# Tuning an antibody Fv against a Chloroflexota cupin type-2 domain-containing protein

Target: MEITTPNAKYWKASVKSSEQITQSIHEGEGEITRYKIVGDQKYLPINYELWELEPGVSEGDHTHDTPNLAEIYHFLEGNGVITINGEEVKVTKDDTVLVPPGIDHGVYNTDSTETLRMLIIWGISNN

Starting Fv, numbered sequentially along each chain: VH: EVQLVESGGGLVQPGGSLRLSCAASGFFFITSAIHWVRQAPGKGLEWVAVVIVYDGKTNYADSVKGRFTISADTSKNTAYLQMNSLRAEDTAVYYCSRRDILDLDPVFYWGQGTLVTVSS VL: DIQMTQSPSSLSASVGDRVTITCRASQDIKYSLAWYQQKPGKAPKLLIYSATTLYSGVPSRFSGSRSGTDFTLTISSLQPEDFATYYCQQSSSINRPLTFGQGTKVEIK

Predicted structure:
Amino acid sequence: MEITTPNAKYWKASVKSSEQITQSIHEGEGEITRYKIVGDQKYLPINYELWELEPGVSEGDHTHDTPNLAEIYHFLEGNGVITINGEEVKVTKDDTVLVPPGIDHGVYNTDSTETLRMLIIWGISNN
Amino acid sequence: EVQLVESGGGLVQPGGSLRLSCAASGFFFITSAIHWVRQAPGKGLEWVAVVIVYDGKTNYADSVKGRFTISADTSKNTAYLQMNSLRAEDTAVYYCSRRDILDLDPVFYWGQGTLVTVSS
Amino acid sequence: DIQMTQSPSSLSASVGDRVTITCRASQDIKYSLAWYQQKPGKAPKLLIYSATTLYSGVPSRFSGSRSGTDFTLTISSLQPEDFATYYCQQSSSINRPLTFGQGTKVEIK
């Protein structure tokens, strides 16, 4: 379903109608389903997506230093691990992880049956 | 809505100079990579230069390096292409094109182009 | 530098025909390829990005595929408004050159 152009008062989209892309991210295992739930906008200097990782799927370890980005992962459902400079940090529903620039990281759905769902917010870092 | 409007094209003699402008609206300028791409009459698309707006980093095609300078002015939401030492082979329609550097998908928006003619 | 080799340079086809255009990258670019349609006097119009993803508002008769470094644009049933020149574009890095195929002119016979 196409993402609608925002009107003058507000903009609303739902996951069902959002642009969906399924692809391997940062050489991880399997493919991540990305939902571009806000679309193009000029009010906040961030990007904002919902991601779904099926069991065993991962975003490969990577670092944001070109461009210099910071990311927030907020977990909505499921269980997994985010790796921070090689340290495995367990994540589950309602956990939030901020990853500063220059920190190597990757997210992994380590569960055998449940989808790992998260919101991801990222933007340019001043540091 | 996203808009890119090029201006500053015209007729110029070899060895001359022109400055092209790319006025941007409808998106965050600071999160942009702005490219210039040109197309000679009857020919294909040729990349010219890029500027990453937030940090000012640039890159150039070998054919223009040392002669062209790309820049961005965040106070005016405008990118520029300063073209010096122009040659006949620089004759082309010049497009500006933008992608969001935060977007994982390389989706480019294009302006309508501005014609530069370099002839004696 | 990454080079894109696009073929054919031109083709003639009838309305309703299936049309296939190919680009080959000189090295692995993963899915960092877009397809554009350009009509005379107009800027390129995005059709496909990330090699296979249909851009919003583009008719479903357009599709893209990848096999290694070989990329294909397919028009399943050519329409009168589809004759134009088509370009592939790679953009595997934010601050590096965009590279374009030479273009394919599609003419209606």

All structures and effects on binding here are computed predictions, not measurements.

## Trial 1

Heavy-chain T31 grazes target P45 and I124, Y54 rests on target P67 and I124, and D103 pairs with target K36. Heavy-chain L102 nestles among target I46, L69, W122 and G123, hydrogen-bonding through backbone to N47 and W122. Does heavy-chain T31N + Y54A + L102A + D103Y improve, impair or maintain binding?

Prediction: Likely impairs. No reliable pose emerges. The alanines probably remove useful nonpolar surface, though no single mutation can be blamed.

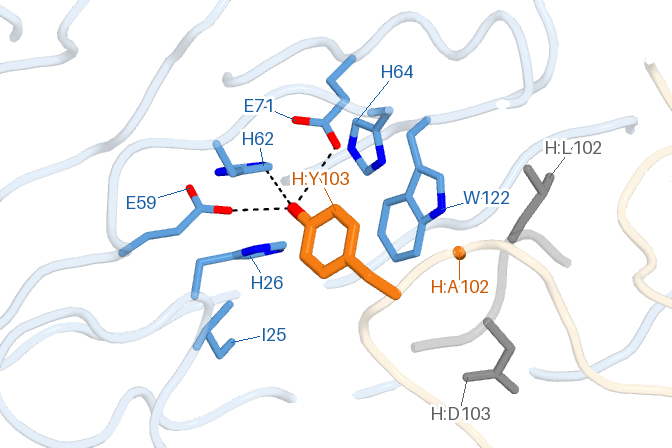
Heavy-chain L102A + D103Y near target H26, H64 and W122, with old side chains gray, new ones orange and target residues blue. In every panel, a dashed line is a polar contact in that particular model; the description keeps to bonds found in a majority of the models.

## Trial 2

Heavy-chain G26 brushes target K42, I101 lies against target P67 and I124, and D105 forms salt bridges with target R34 and K36. Which way does binding move with heavy-chain G26D + I101V + L102R + D105Q?

Prediction: Downward. The binder's placement becomes uncertain. Putting charge into L102's nonpolar site while neutralizing D105 could explain it.

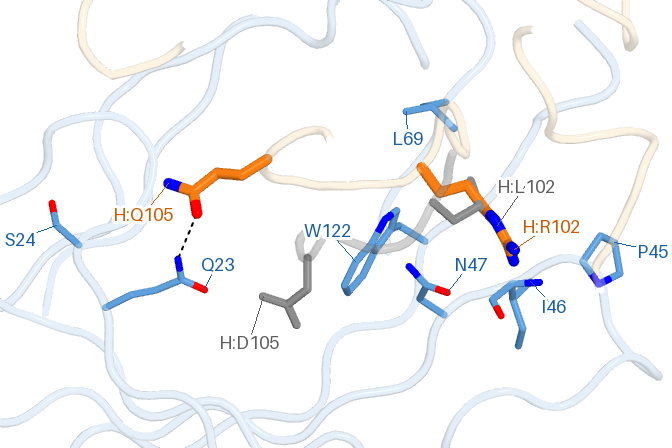
Heavy-chain L102R + D105Q near target Q23, I46 and W122.

## Trial 3

Heavy-chain L104 leans on target R34 and W122, which L102 also contacts. With heavy-chain L102M + L104N, how would the binder fare against the working design?

Prediction: Likely far worse, with no dependable pose. Methionine is still hydrophobic, so leucine's branched shape may matter, or position 104 may resist polarity.

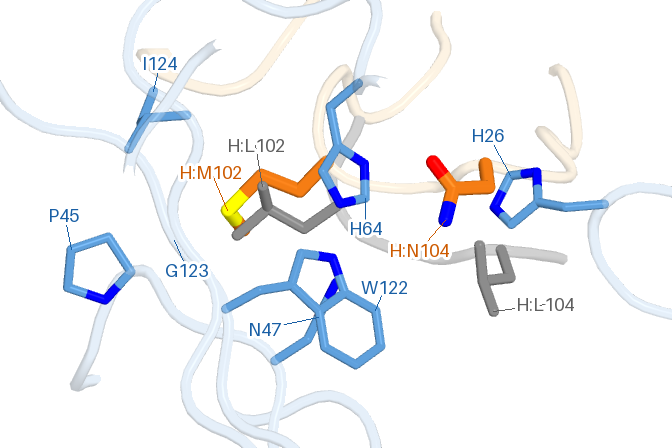
Heavy-chain L102M + L104N near target N47, W122 and G123.

## Trial 4

Heavy-chain F27 has no lasting target contact, while L104 meets target R34 and W122. How does heavy-chain F27K + L104V affect complex formation?

Prediction: Essentially unaffected, so the starting design stays. Heavy-chain K27 skims target D40 and K42, and V104 keeps leucine's partners, suggesting a smaller hydrophobe suffices. Heavy-chain D105 trades its salt bridge with target K36 for a hydrogen bond to Q23.

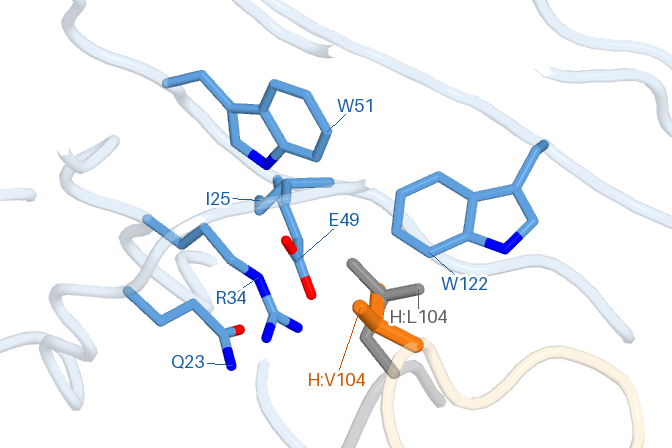
Heavy-chain L104V near target R34, W51 and W122.

## Trial 5

Heavy-chain L102 and L104 both lie against target W122. Does heavy-chain L102N + L104D strengthen, weaken or preserve binding?

Prediction: Likely weakens it greatly. No trustworthy pose is found. These replacements resemble leucine in size, but burying their polar groups probably costs too much lost hydration.

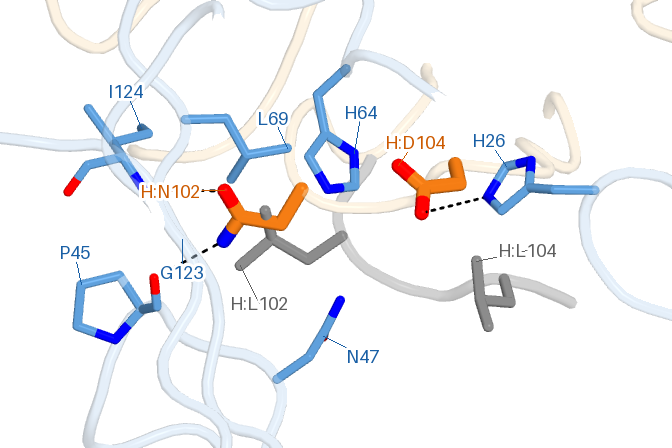
Heavy-chain L102N + L104D near target N47, L69 and I124.

## Trial 6

Heavy-chain G26 lightly touches target K42, as light-chain Y49 does target E19 and I21. Where does binding go with heavy-chain G26L + light-chain Y49F?

Prediction: It stays about flat, and neither mutation is kept. Heavy-chain L26 still only grazes target K42, and light-chain F49 has no steady partner. Both positions seem peripheral here.

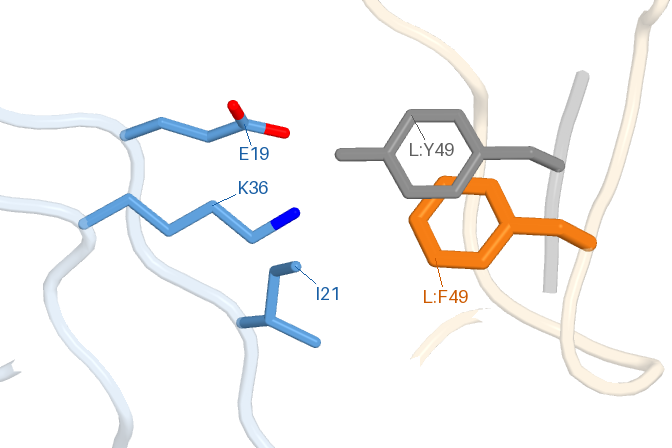
Light-chain Y49F near target E19, I21 and K36.

## Trial 7

Heavy-chain Y54 covers target P67 and I124, and D103 pairs with target K36. How would a binder carrying heavy-chain Y54M + D103I compare with the working design?

Prediction: Likely much worse. The pose is unreliable even with heavy-chain L102 intact. Losing the ring against proline, the salt bridge, or both may be responsible.

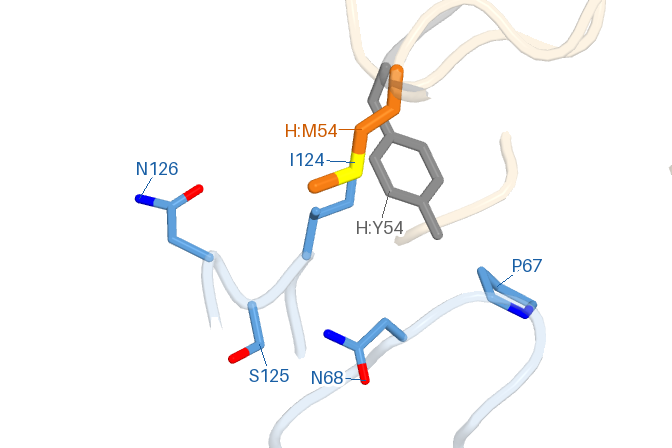
Heavy-chain Y54M, laid onto the earlier design's pose, near target P67, N68 and I124.

## Trial 8

Heavy-chain F27 lacks a steady partner, I30 brushes target I124, L102 sits beside target W122, and D105 pairs with target R34 and K36. What does heavy-chain F27W + I30P + L102F + D105N do to complex formation?

Prediction: It is disfavored, with no convincing pose. Phenylalanine may fit poorly at 102, asparagine cannot form salt bridges, and proline could distort CDR-H1.

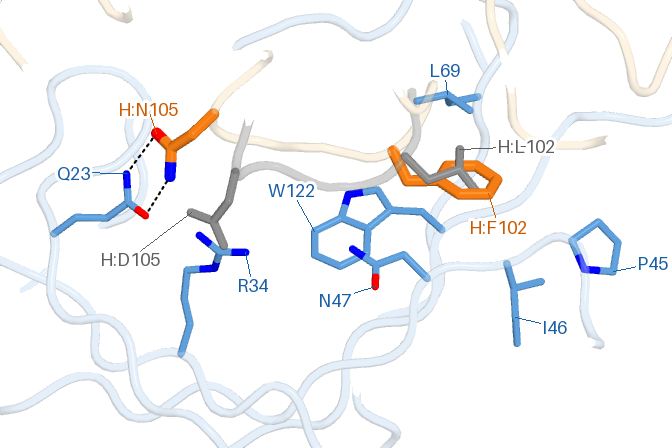
Heavy-chain L102F + D105N near target R34, I46 and W122.

## Trial 9

Heavy-chain F28 lies along target K42, Y43, L44 and P45; light-chain T53 makes no regular contact. Does heavy-chain F28N + light-chain T53N improve, impair or maintain binding?

Prediction: Likely improves, and both join the working design. Heavy-chain N28 still meets target K42 and P45 and hydrogen-bonds to the L44 backbone, while light-chain N53 stays unengaged. Heavy-chain T31 settles onto target P45, and L102 now rests against target N47 without the hydrogen bond. An amide may suit the loop's available backbone, though the mutations are not tested separately.

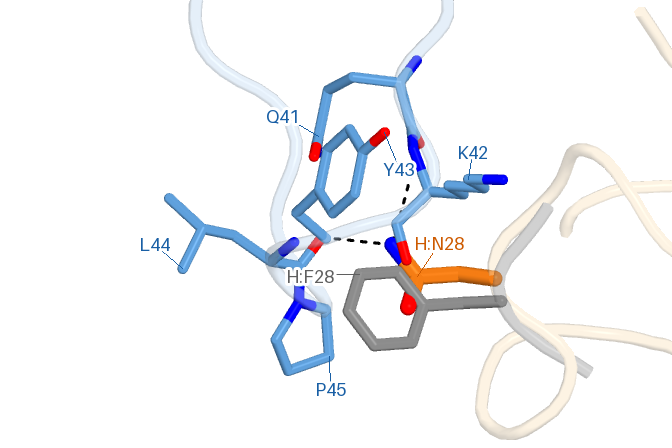
Heavy-chain F28N near target K42, L44 and P45.

## Trial 10

Heavy-chain D100 just reaches target N47; light-chain I94 has no stable contact. In which direction does heavy-chain D100N + light-chain I94V move binding?

Prediction: Upward, and both carry forward. Heavy-chain N100 hydrogen-bonds to target N47, and light-chain V94 grazes target P67. Heavy-chain N28 shifts its backbone partners from target L44 to Q41 and K42, while L104 leaves target W122. Unlike aspartate, asparagine's side chain can donate as well as accept hydrogen bonds, which may help.

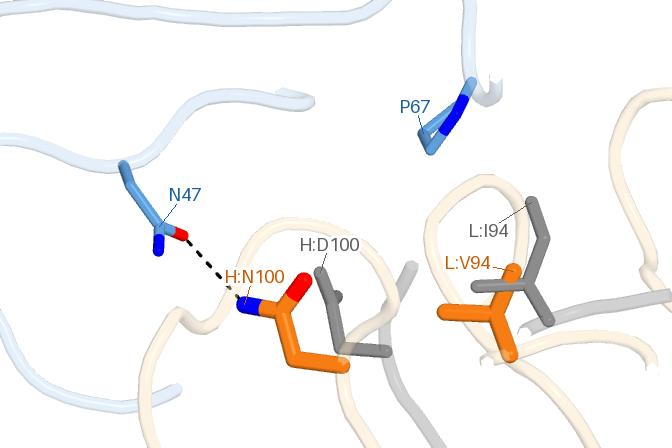
Heavy-chain D100N + light-chain I94V with target N47 and P67.

## Trial 11

Heavy-chain D103 now hydrogen-bonds to target N47, and D105 pairs with target R34 and K36. How would heavy-chain D103Y + D105Y fare against the working design?

Prediction: Likely worse. Heavy-chain Y103 presses against target K36, N47 and W122, but Y105 only skims target Q23, and L104 loses target R34. Aromatic contact apparently cannot replace the lost polar pairings.

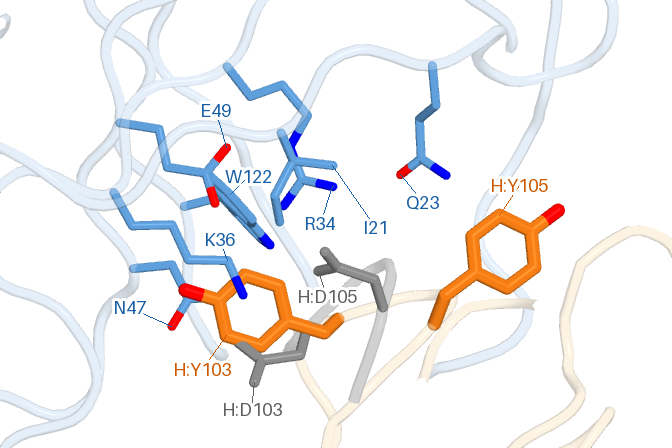
Heavy-chain D103Y + D105Y near target R34, K36 and N47.

## Trial 12

Heavy-chain R98 forms a salt bridge with target D40, and L102 contacts target I46, N47, W122 and G123. How does complex formation respond to heavy-chain R98T + L102H?

Prediction: It is strongly disfavored. The pose changes: heavy-chain T98 has no steady partner, and H102 meets target H64, L69, E71 and W122, hydrogen-bonding to E71. These contacts seemingly cannot make up for those lost.

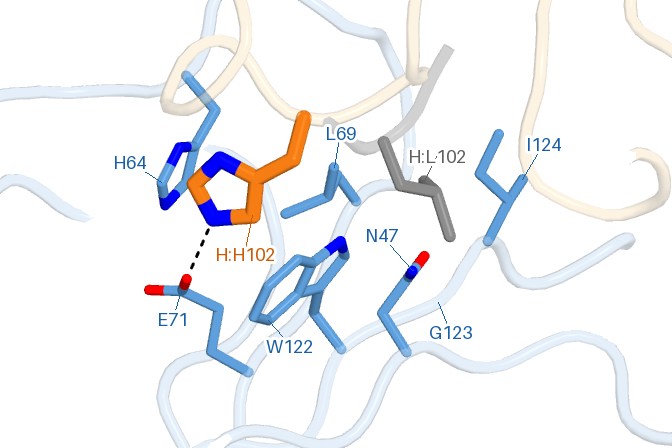
Heavy-chain L102H near target H64, E71 and W122.

## Trial 13

Heavy-chain Y109 hydrogen-bonds to target D40, and light-chain K30 forms a salt bridge with target E27. Heavy-chain V107 and light-chain Y31 lack steady contacts. Does heavy-chain V107Q + Y109V + light-chain K30H + Y31H raise, lower or maintain affinity?

Prediction: Likely raises it, and all four are kept. Heavy-chain Q107 hydrogen-bonds to target E19, while V109 disengages. Light-chain H30 hydrogen-bonds to target E27, and light-chain H31 and S50 to target Q23. Together, these polar contacts plausibly outweigh the lost ones.

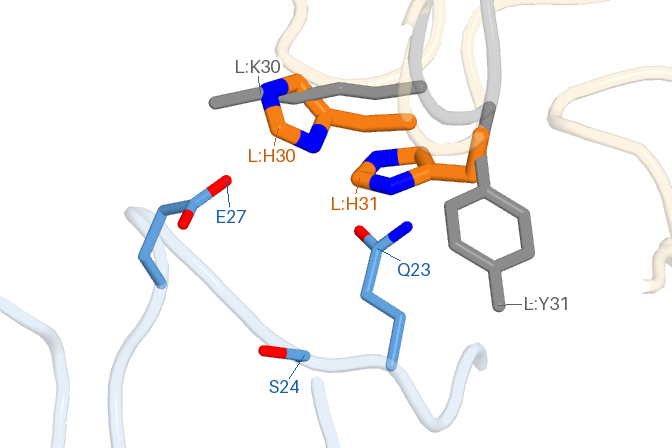
Light-chain K30H + Y31H near target Q23, S24 and E27.

## Trial 14

Heavy-chain L102 fits among target I46, N47, L69, W122 and G123; light-chain N53 brushes target I21. Which way does binding shift with heavy-chain L102V + light-chain N53Y?

Prediction: Downward. Light-chain Y53 lies against target I21 and hydrogen-bonds to the T22 backbone. However, heavy-chain V102 retains only target L69 and the backbone bond to W122, suggesting valine is too short. Heavy-chain N100 switches from target N47 to D40, heavy-chain D103 nears that like-charged aspartate, and light-chain H31 loses its bond to target Q23.

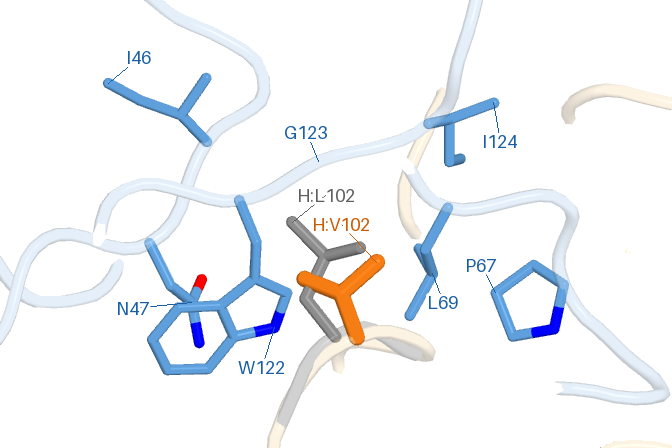
Heavy-chain L102V near target I46, L69 and W122.

## Trial 15

Heavy-chain R98 pairs with target D40, N100 bonds to target N47, and L102 adjoins target W122. Light-chain Y49 now hydrogen-bonds to target E19. How would heavy-chain R98K + N100D + L102Y + light-chain Y49K compare with the working design?

Prediction: Likely far worse. No pose can be trusted. Tyrosine may crowd leucine's site, but the other mutations also alter established contacts, so the cause is unresolved.

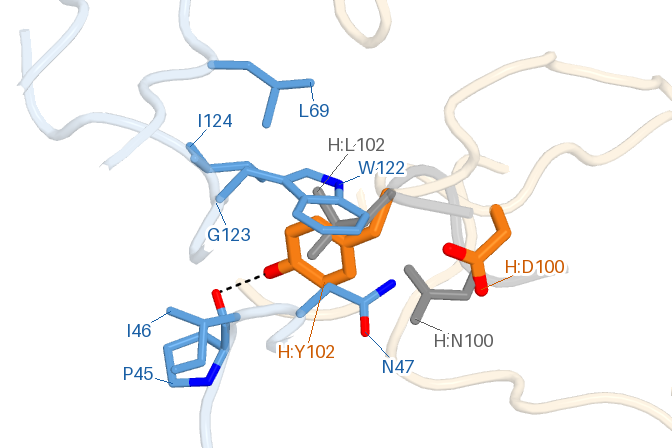
Heavy-chain L102Y + N100D near target I46, N47 and W122.

## The resulting design

The best design comes from trial 13 and carries heavy-chain F28N + D100N + V107Q + Y109V and light-chain K30H + Y31H + T53N + I94V. It is predicted to bind far better than the start, with a confidently modelled interface.

Final Fv: VH: EVQLVESGGGLVQPGGSLRLSCAASGFNFITSAIHWVRQAPGKGLEWVAVVIVYDGKTNYADSVKGRFTISADTSKNTAYLQMNSLRAEDTAVYYCSRRNILDLDPQFVWGQGTLVTVSS VL: DIQMTQSPSSLSASVGDRVTITCRASQDIHHSLAWYQQKPGKAPKLLIYSATNLYSGVPSRFSGSRSGTDFTLTISSLQPEDFATYYCQQSSSVNRPLTFGQGTKVEIK

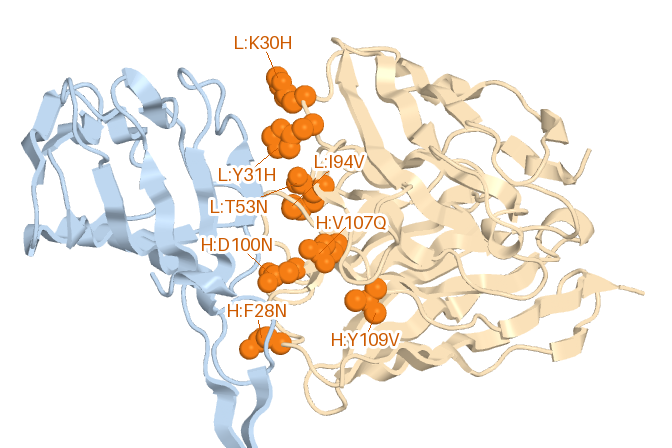
The whole final complex, target pale blue and binder pale orange, with side chains that differ from the start as orange spheres.

## What this target wants

The predictions favor a nonpolar core. Heavy-chain L102 fits against target I46, L69, W122 and G123, while heavy-chain Y54 and I101 cover target P67 and I124. Every variant replacing L102 fares worse, although each also carries other mutations. Heavy-chain 104 appears to accept leucine or valine.

Around this core, the predictions favor complementary charges: heavy-chain R98 opposite target D40, and heavy-chain D105 opposite target R34 and K36. They also favor hydrogen-bonding side chains: heavy-chain N28 at the target's Q41–P45 loop, heavy-chain N100 and D103 at target N47, heavy-chain Q107 at target E19, and light-chain H30 and H31 at target E27 and Q23.

The modelled results argue against resizing heavy-chain 102, making 102 and 104 polar, removing the heavy-chain Y54 ring, or trading heavy-chain D103 and D105 for bulky uncharged residues.